A nanobody against a Rhizobium Imm8 family immunity protein

Let's begin with the surface our binder covers. It belongs to an Imm8 family immunity protein from Rhizobium, and it consists mainly of a helical stretch, where nonpolar side chains mingle with glutamates and a lysine, together with a neighbouring strand.

Here is the target: MKAKVTKIRPLNFSFDGYTPENVSHFYFPAEALIGPEDNDGAEIFSFEVSSPSWFAENQLDRPRFARHWIFMDCYDEIALKALIVETVETVESIEGECWEDIATKLSRFMFWEFEDYQPYNP

And here is the starting nanobody: QVQLVESGGGLVQSGDSLRLSCTASGRDFSRYVMGWYRQAPGKRRELVADILRYDFTFYADSVKGRFTISRDNTKDTVYLQMNSLKPEDTAVYYCNARRILLRLNYWGKGTQVTVSS

Computed backbone of the complex, before any changes:
């Protein structure tokens, strides 16, 4: 099965015309809308984007995992979007997989809105 | 191992249109970020336009509204439609193919575009 990325967007602004005040010290939360290639539906995969300098200043008062986090030394919208697109390509190449299998693999990189959902029905 | 061959450059007058083509040899053309860059004499090579899988596109501010990048994955070809050309668009135009995760980066030899006033 193949997947399709329909949107990549920051949560609180638009990429159109955007440049951070400091291209080497920035942060924003974002999401990618990804679903099966043959379907108009998409599911939300959330992530954080920052420079390492911002992360060190704001997140590293203690050891922590940088889960669902994309680092860039300098802000580059093209490189950000290309990373996400190429990551989807990496996980979609296995024959016989359903959408849930692909989405589970994507959850290694981004927070899938249905991550760890268990339909517990005794 | 991707080889890129540009074509369609030439001498045109200000206000004219020109269409560049770049044909890739190699597998998995649709997976590459394809782009056009340009370099005028004495200047750095600069991004003109990129196109990603799923047709996400990016343009330099200097060409927005005038240039359009597109790709045809059945022909392994990326195009740059250049409208309303200006003398400042005069440059060697290079085709670029890259894969970010694999750190692959390939360049064509370039094609000259000259815009006379």
């Amino acid at each position: 099965m193949k997947a399709k990325v329909t949107k990549i967007r920051p949560l609180n602004f638009s990429f159109d015309g955007y440049t951070p005040e400091n291209v080497s010290h920035f942060y924003f939360p974002a999401e990618a809308l990804i679903g099966p290639e043959d379907n108009d539906g998409a599911e939300i995969f959330s992530f954080e984007v920052s420079s390492p300098s911002w992360f060190a200043e704001n997140q590293l008062d203690r050891p922590r995992f940088a889960r669902h986090w994309i680092f860039m030394d300098c802000y580059d919208e093209i490189a950000l979007k290309a990373l996400i697109v190429e990551t989807v390509e990496t996980v979609e190449s296995i024959e016989g997989e359903c959408w849930e299998d692909i989405a589970t693999k994507l959850s290694r990189f981004m927070f899938w809105e249905f991550e760890d959902y268990q339909p517990y029905n005794p | 191992q991707v080889q890129l061959v540009e074509s369609g450059g030439g001498l045109v007058q200000s206000g004219d249109s020109l269409r560049l083509s770049c044909t890739a040899s190699g597998r998995d053309f649709s997976r590459y970020v394809m782009g056009w860059y340009r370099q005028a004499p004495g200047k750095r090579r600069e991004l003109v336009a990129d196109i990603l899988r799923y047709d996400f596109t990016f343009y330099a501010d200097s060409v927005k509204g005038r240039f359009t990048i597109s790709r045809d994955n059945t022909k392994d070809t990326v195009y740059l439609q250049m409208n309303s050309l200006k003398p400042e668009d005069t440059a060697v135009y290079y085709c670029n193919a890259r894969r970010i995760l694999l750190r692959l980066n390939y360049w064509g030899k370039g094609t000259q575009v000259t815009v006379s006033s």

Residues are numbered sequentially along each chain, without an antibody numbering scheme. Every structure and every effect on binding here is a computational prediction, and none has been measured.

At the start, the binder's CDR2 loop spans strand and helix, while CDR1 and CDR3 meet the helix around target Glu86 and Glu89. A script picks the mutations, and each variant is built on the running best and compared with it.

1. The L101Y change is predicted to hurt binding. In CDR3, the binder's Leu101 rests against target Leu83 and Glu86, and its backbone hydrogen-bonds to that glutamate. With tyrosine, the complex has no reliable predicted arrangement. Perhaps the larger, hydroxyl-bearing ring fits this spot poorly.

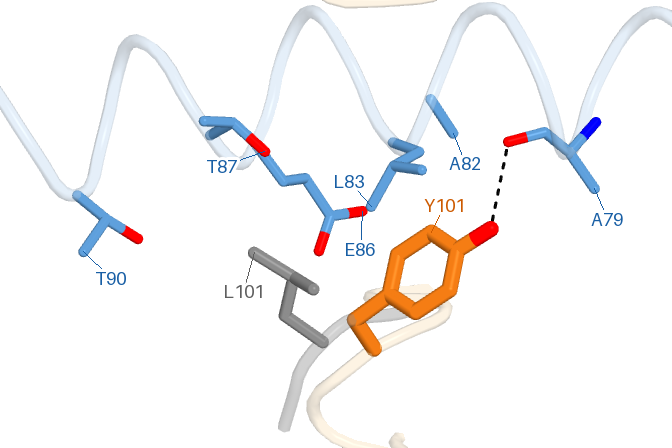
L101Y is shown with the old side chain gray, the new one orange and target residues, including Leu83 and Glu86, blue. Only one of the repeated predictions is pictured each time, with dashes for its possible hydrogen bonds; the description keeps to bonds found in a majority of the models.

2. L52S leaves predicted binding to the target about unchanged. The binder's Leu52, in CDR2, lies against target Lys81 and Ala82, whereas serine touches Ile78 and the whole binder shifts. Among other changes, binder Val33 reaches target Ile78, and binder Arg53 swaps its salt bridge from target Glu92 to Glu89. Gains and losses seem to cancel, and we keep leucine.

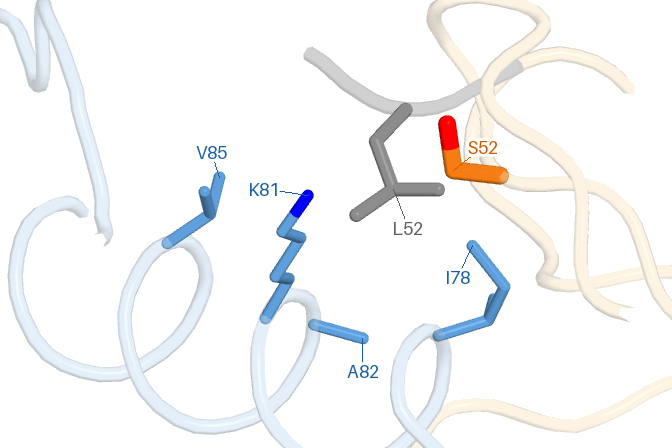
L52S is shown beside target Ile78, Lys81, Ala82 and Val85.

3. Computed affinity after L101R stands below that of the running best. You might expect arginine to pair with target Glu86, but leucine's contacts give way to an uncertain binding mode. A plausible reading is that nonpolar contact with target Leu83 matters more here than an added charge.

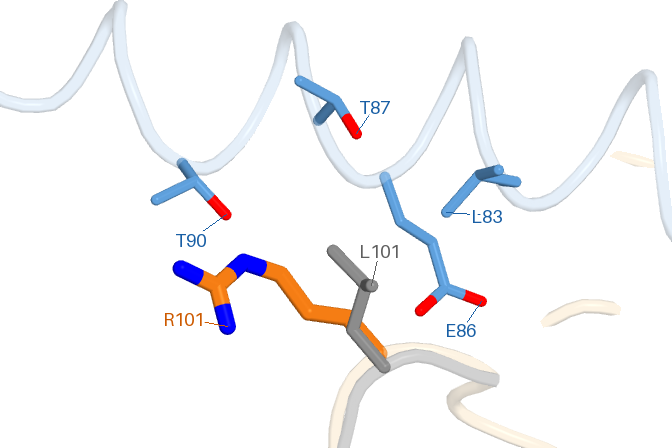
L101R is shown beside target Leu83, Glu86, Thr87 and Thr90.

4. For R53V, modelled binding to the target is lower. The binder's Arg53, in CDR2, leans on target Val85 and forms a salt bridge with Glu92. Valine lacks both the reach and the charge, which may be the trouble, though the variant cannot be placed well enough to tell.

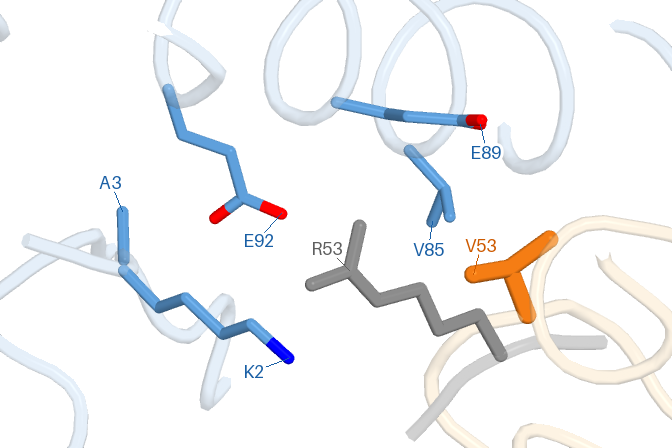
R53V appears with target Val85, Glu89 and Glu92.

5. If L101V is applied to the binder, binding is expected to go down. Valine is still nonpolar, yet no dependable structure emerges, and it may be too short to cover target Leu83 and Glu86 as leucine does. Taken with tyrosine and arginine, this suggests that shape matters as well as polarity.

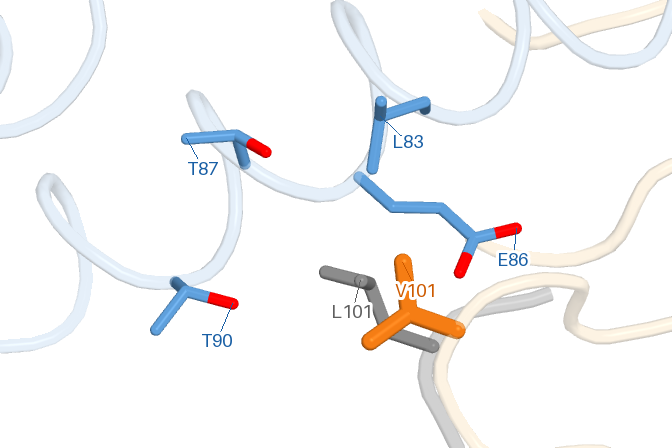
L101V appears with target Leu83, Glu86, Thr87 and Thr90.

6. The Y54F change is neutral for predicted binding. Removing the hydroxyl from this CDR2 residue costs a hydrogen bond to the backbone of target Ala3. The ring still sits against target Lys4, Val5 and Val85, and binder Ile100 picks up target Ala82. The hydroxyl looks dispensable, but with no clear gain, tyrosine stays.

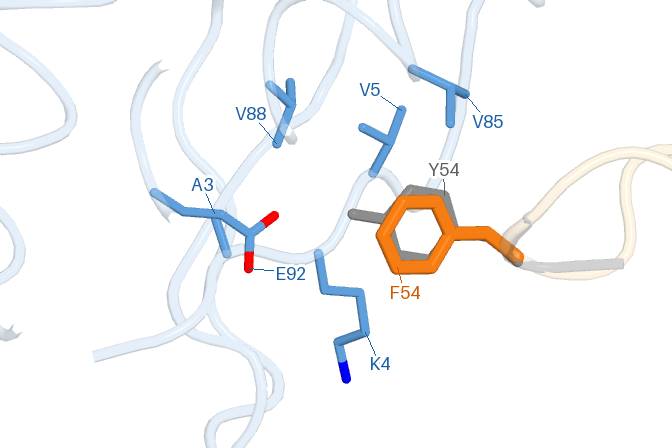
Y54F is drawn with target Ala3, Lys4, Val5 and Val85.

7. Y54L weakens predicted binding to the target. Where tyrosine lies across target Lys4, Val5 and Val85, leucine gives us no trustworthy contacts to inspect. Since phenylalanine is tolerated, the broad aromatic ring is probably what counts. The starting design remains the running best.

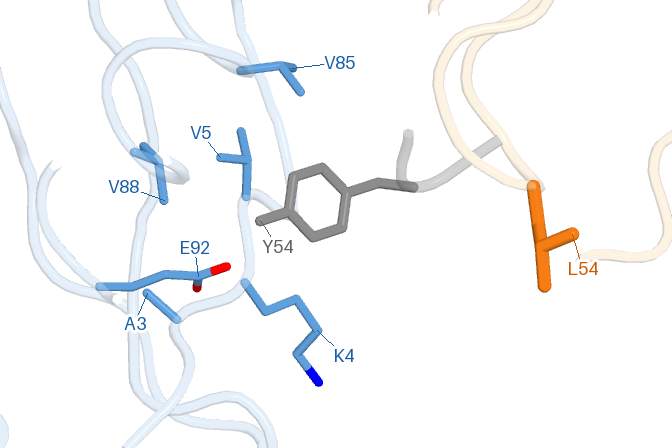
Y54L is drawn with target Ala3, Lys4, Val5 and Val85.

8. Predicted affinity after F56W stands far above that of the running best. In CDR2, the binder's Phe56 touches target Val5, Ile8 and Val85. Tryptophan keeps the first two and trades Val85 for Lys81, so its larger ring may better fill the space between strand and helix. Binder Arg53 also gains a salt bridge to target Glu89, and binder Tyr54 moves its hydrogen bond from the backbone of target Ala3 to that of Val5. We carry Trp56 forward.

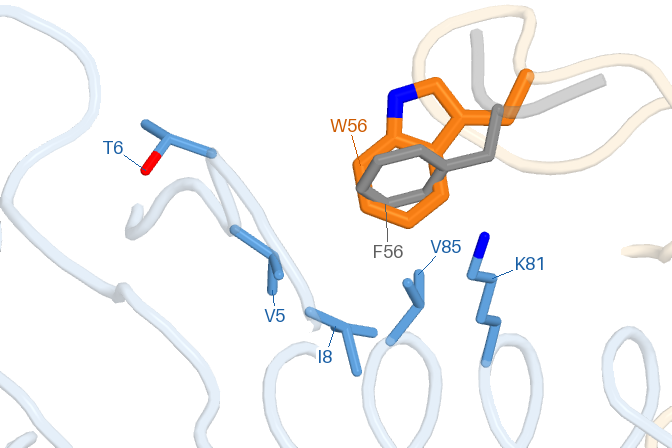
F56W is shown among target Val5, Ile8, Lys81 and Val85.

9. For L101Y, now alongside Trp56, computed binding to the target is much lower. The binder's leucine here touches target Thr87 as well as Leu83 and Glu86, and tyrosine again leaves the docking uncertain. The improved CDR2 apparently cannot compensate.

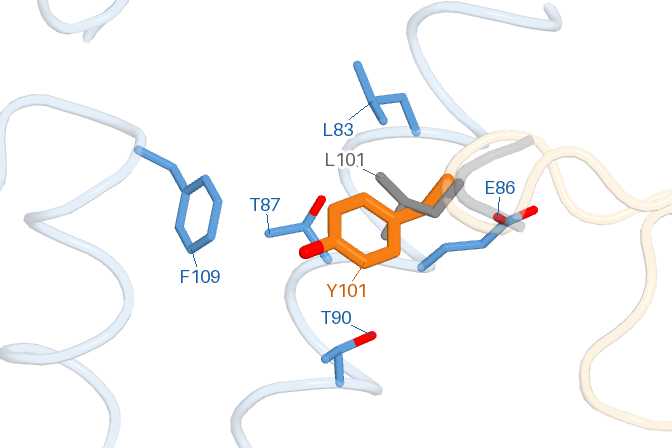
L101Y is shown among target Leu83, Glu86, Thr87 and Phe109.

10. If F58K is applied to the binder, binding is predicted to go up. The binder's Phe58, in CDR2, lies against target Glu77, Ile78 and Lys81. Lysine gives up Lys81, keeps Ile78 and makes a salt bridge with Glu77. A hydrocarbon stem with a positive tip plausibly suits this partly nonpolar, partly acidic spot. Lys58 joins the running best.

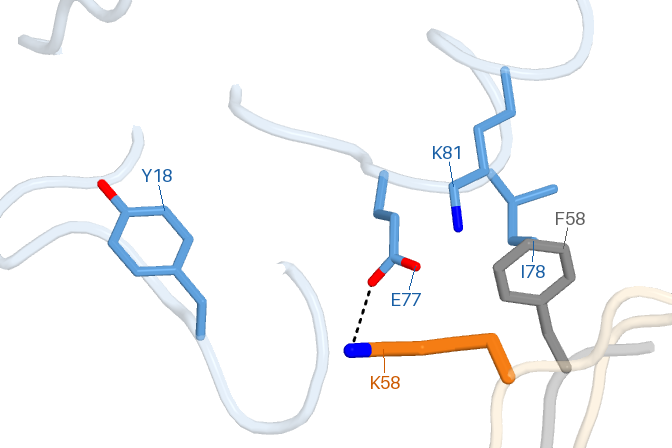
F58K appears with target Tyr18, Glu77, Ile78 and Lys81.

11. The L52N change badly hurts modelled binding. The binder's Leu52 now contacts target Ile78, Lys81 and Ala82, and with asparagine the prediction settles on no convincing arrangement. Burying an amide there could be costly. Remember, though, that the smaller serine is tolerated in the starting design, so polarity alone is an incomplete explanation.

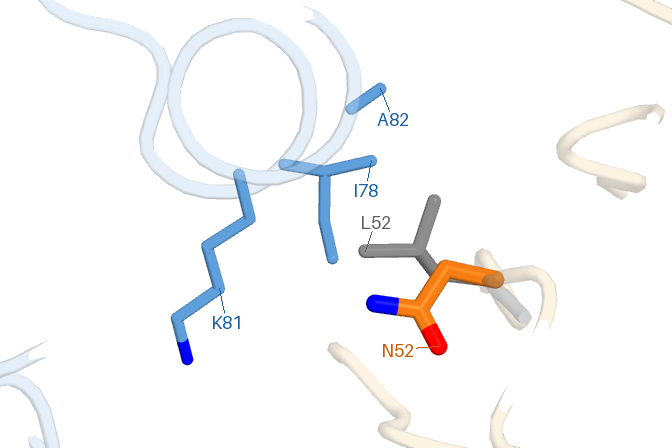
L52N appears with target Ile78, Lys81 and Ala82.

12. V33I leaves computed binding to the target essentially unchanged. The binder's Val33, in CDR1, only grazes target Ile78 and Ala82, while isoleucine makes fuller contact with Ala82. That small nonpolar addition seems to buy little, and valine stays.

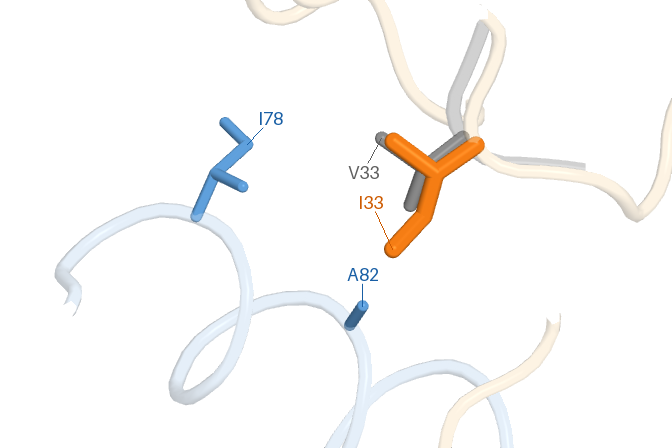
V33I is drawn beside target Ile78 and Ala82.

13. Expected affinity after K58W stands below that of the running best. Tryptophan keeps the contact with target Ile78 but loses the salt bridge to Glu77. Both aromatic residues trail lysine at this position, which suggests that charge is worth more here than ring area.

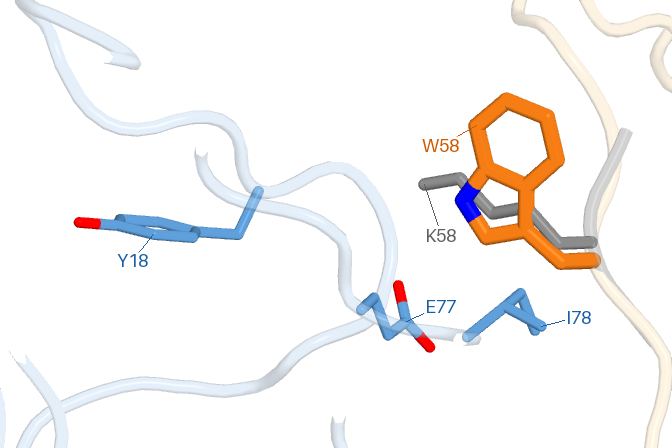
K58W is drawn beside target Tyr18, Glu77 and Ile78.

14. For T57I, predicted binding to the target is higher. The binder's Thr57, in CDR2, has no consistent target contact, and isoleucine merely brushes target Ile78. Nearby, binder Trp56 gains target Val85, and binder Arg53 replaces Tyr54 in hydrogen-bonding to the backbone of target Val5, giving up its Val85 contact and Glu89 salt bridge. Binder Asp50 also approaches the like-charged target Asp76. These mixed changes don't clearly explain the gain, though the loop may settle differently. We carry Ile57 forward.

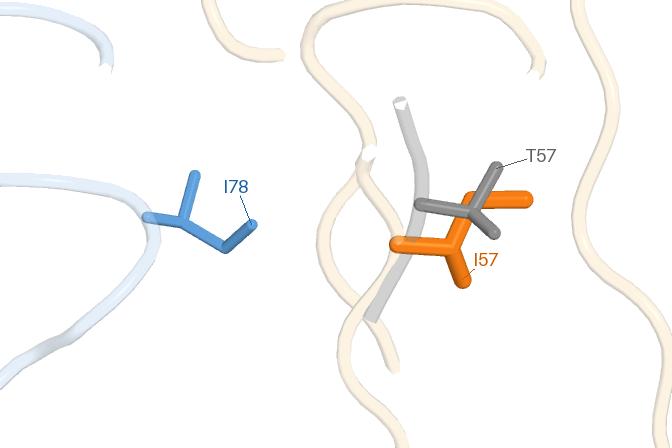
T57I is shown with target Ile78.

15. If I57V is applied to the binder, binding is expected to stay flat. Valine skims target Ile78 just as isoleucine does. Either branched, nonpolar side chain seems to serve, and the running best keeps isoleucine.

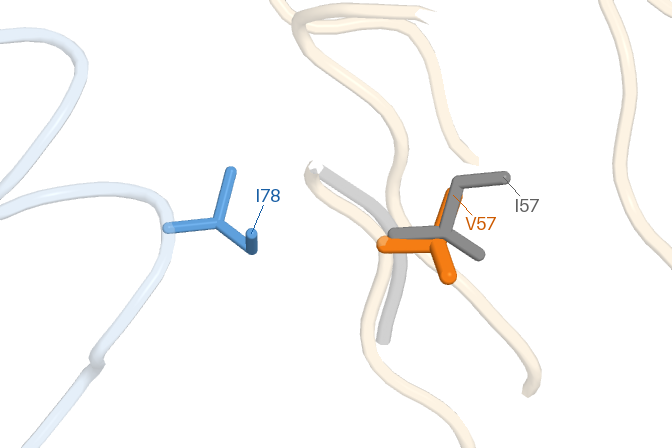
I57V is shown with target Ile78.

16. The V33R change sharply hurts predicted binding. The binder's Val33 now rests on target Ile78, and arginine keeps that contact and adds Ala79. However, binder Arg98 loses its salt bridge to target Asp76, and binder Asp50 moves away from both Asp76 and Ile78. A long, charged side chain may disturb its neighbours in a way that isoleucine does not.

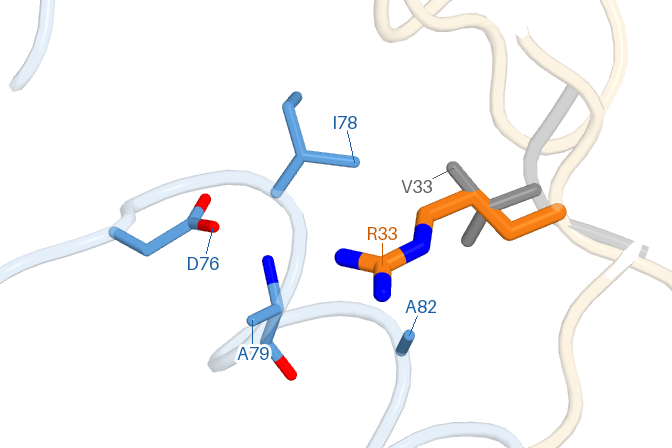
V33R appears among target Asp76, Ile78, Ala79 and Ala82.

17. I100Q greatly weakens modelled binding to the target. In CDR3, the binder's Ile100 covers target Ala79, Ala82 and Leu83. Glutamine retains the backbone hydrogen bond to target Glu86 and adds a bond to the backbone of Ala79, but the nonpolar packing disappears. Binder Lys58 also leaves target Ile78, and binder Arg98 loses target Asp76. The new hydrogen bond appears to be poor compensation.

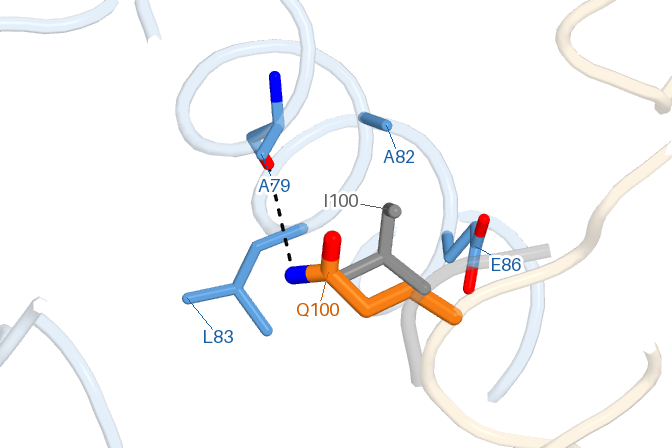
I100Q appears among target Ala79, Ala82, Leu83 and Glu86.

The best design overall carries F56W, T57I and F58K. It is predicted to bind far better than the start, and its interface is modelled with confidence.

Here is its sequence: QVQLVESGGGLVQSGDSLRLSCTASGRDFSRYVMGWYRQAPGKRRELVADILRYDWIKYADSVKGRFTISRDNTKDTVYLQMNSLKPEDTAVYYCNARRILLRLNYWGKGTQVTVSS

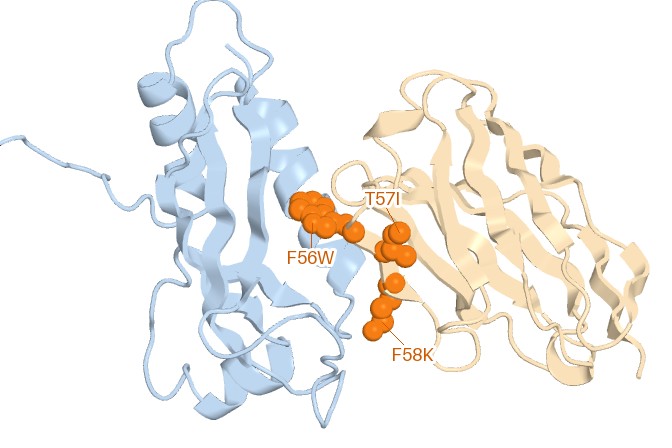
The whole final complex is shown with the target pale blue, the binder pale orange and the side chains changed by F56W, T57I and F58K as orange spheres.

So what does this target want from a binder? The predictions favor nonpolar cover along its helix: binder Val33 on target Ile78, Leu52 on Lys81 and Ala82, Ile100 on Ala79, Ala82 and Leu83, and Leu101 on Leu83 and Glu86. Between strand and helix, they favor a large aromatic at binder position 56, where tryptophan gives the largest predicted gain. They also prefer isoleucine or valine at 57 and, in the starting design, a ring at 54, although neither position makes firm contact in the final model.

Around that core, the predictions favor positive side chains. Binder Arg31, Arg98 and Arg99 pair with the target's acidic Asp76, Glu86 and Glu89 between them, and binder Arg53 hydrogen-bonds to the target's strand. Lysine beats the aromatics tried at binder position 58, though its salt bridge to target Glu77 is not among the final contacts.

What they disfavor in the binder is glutamine at 100, asparagine at 52, arginine at 33, valine at 53, leucine at 54, and every replacement tried for Leu101. The best predicted binding comes from keeping well-fitted nonpolar side chains in the middle of the site and placing positive charges at its acidic edges.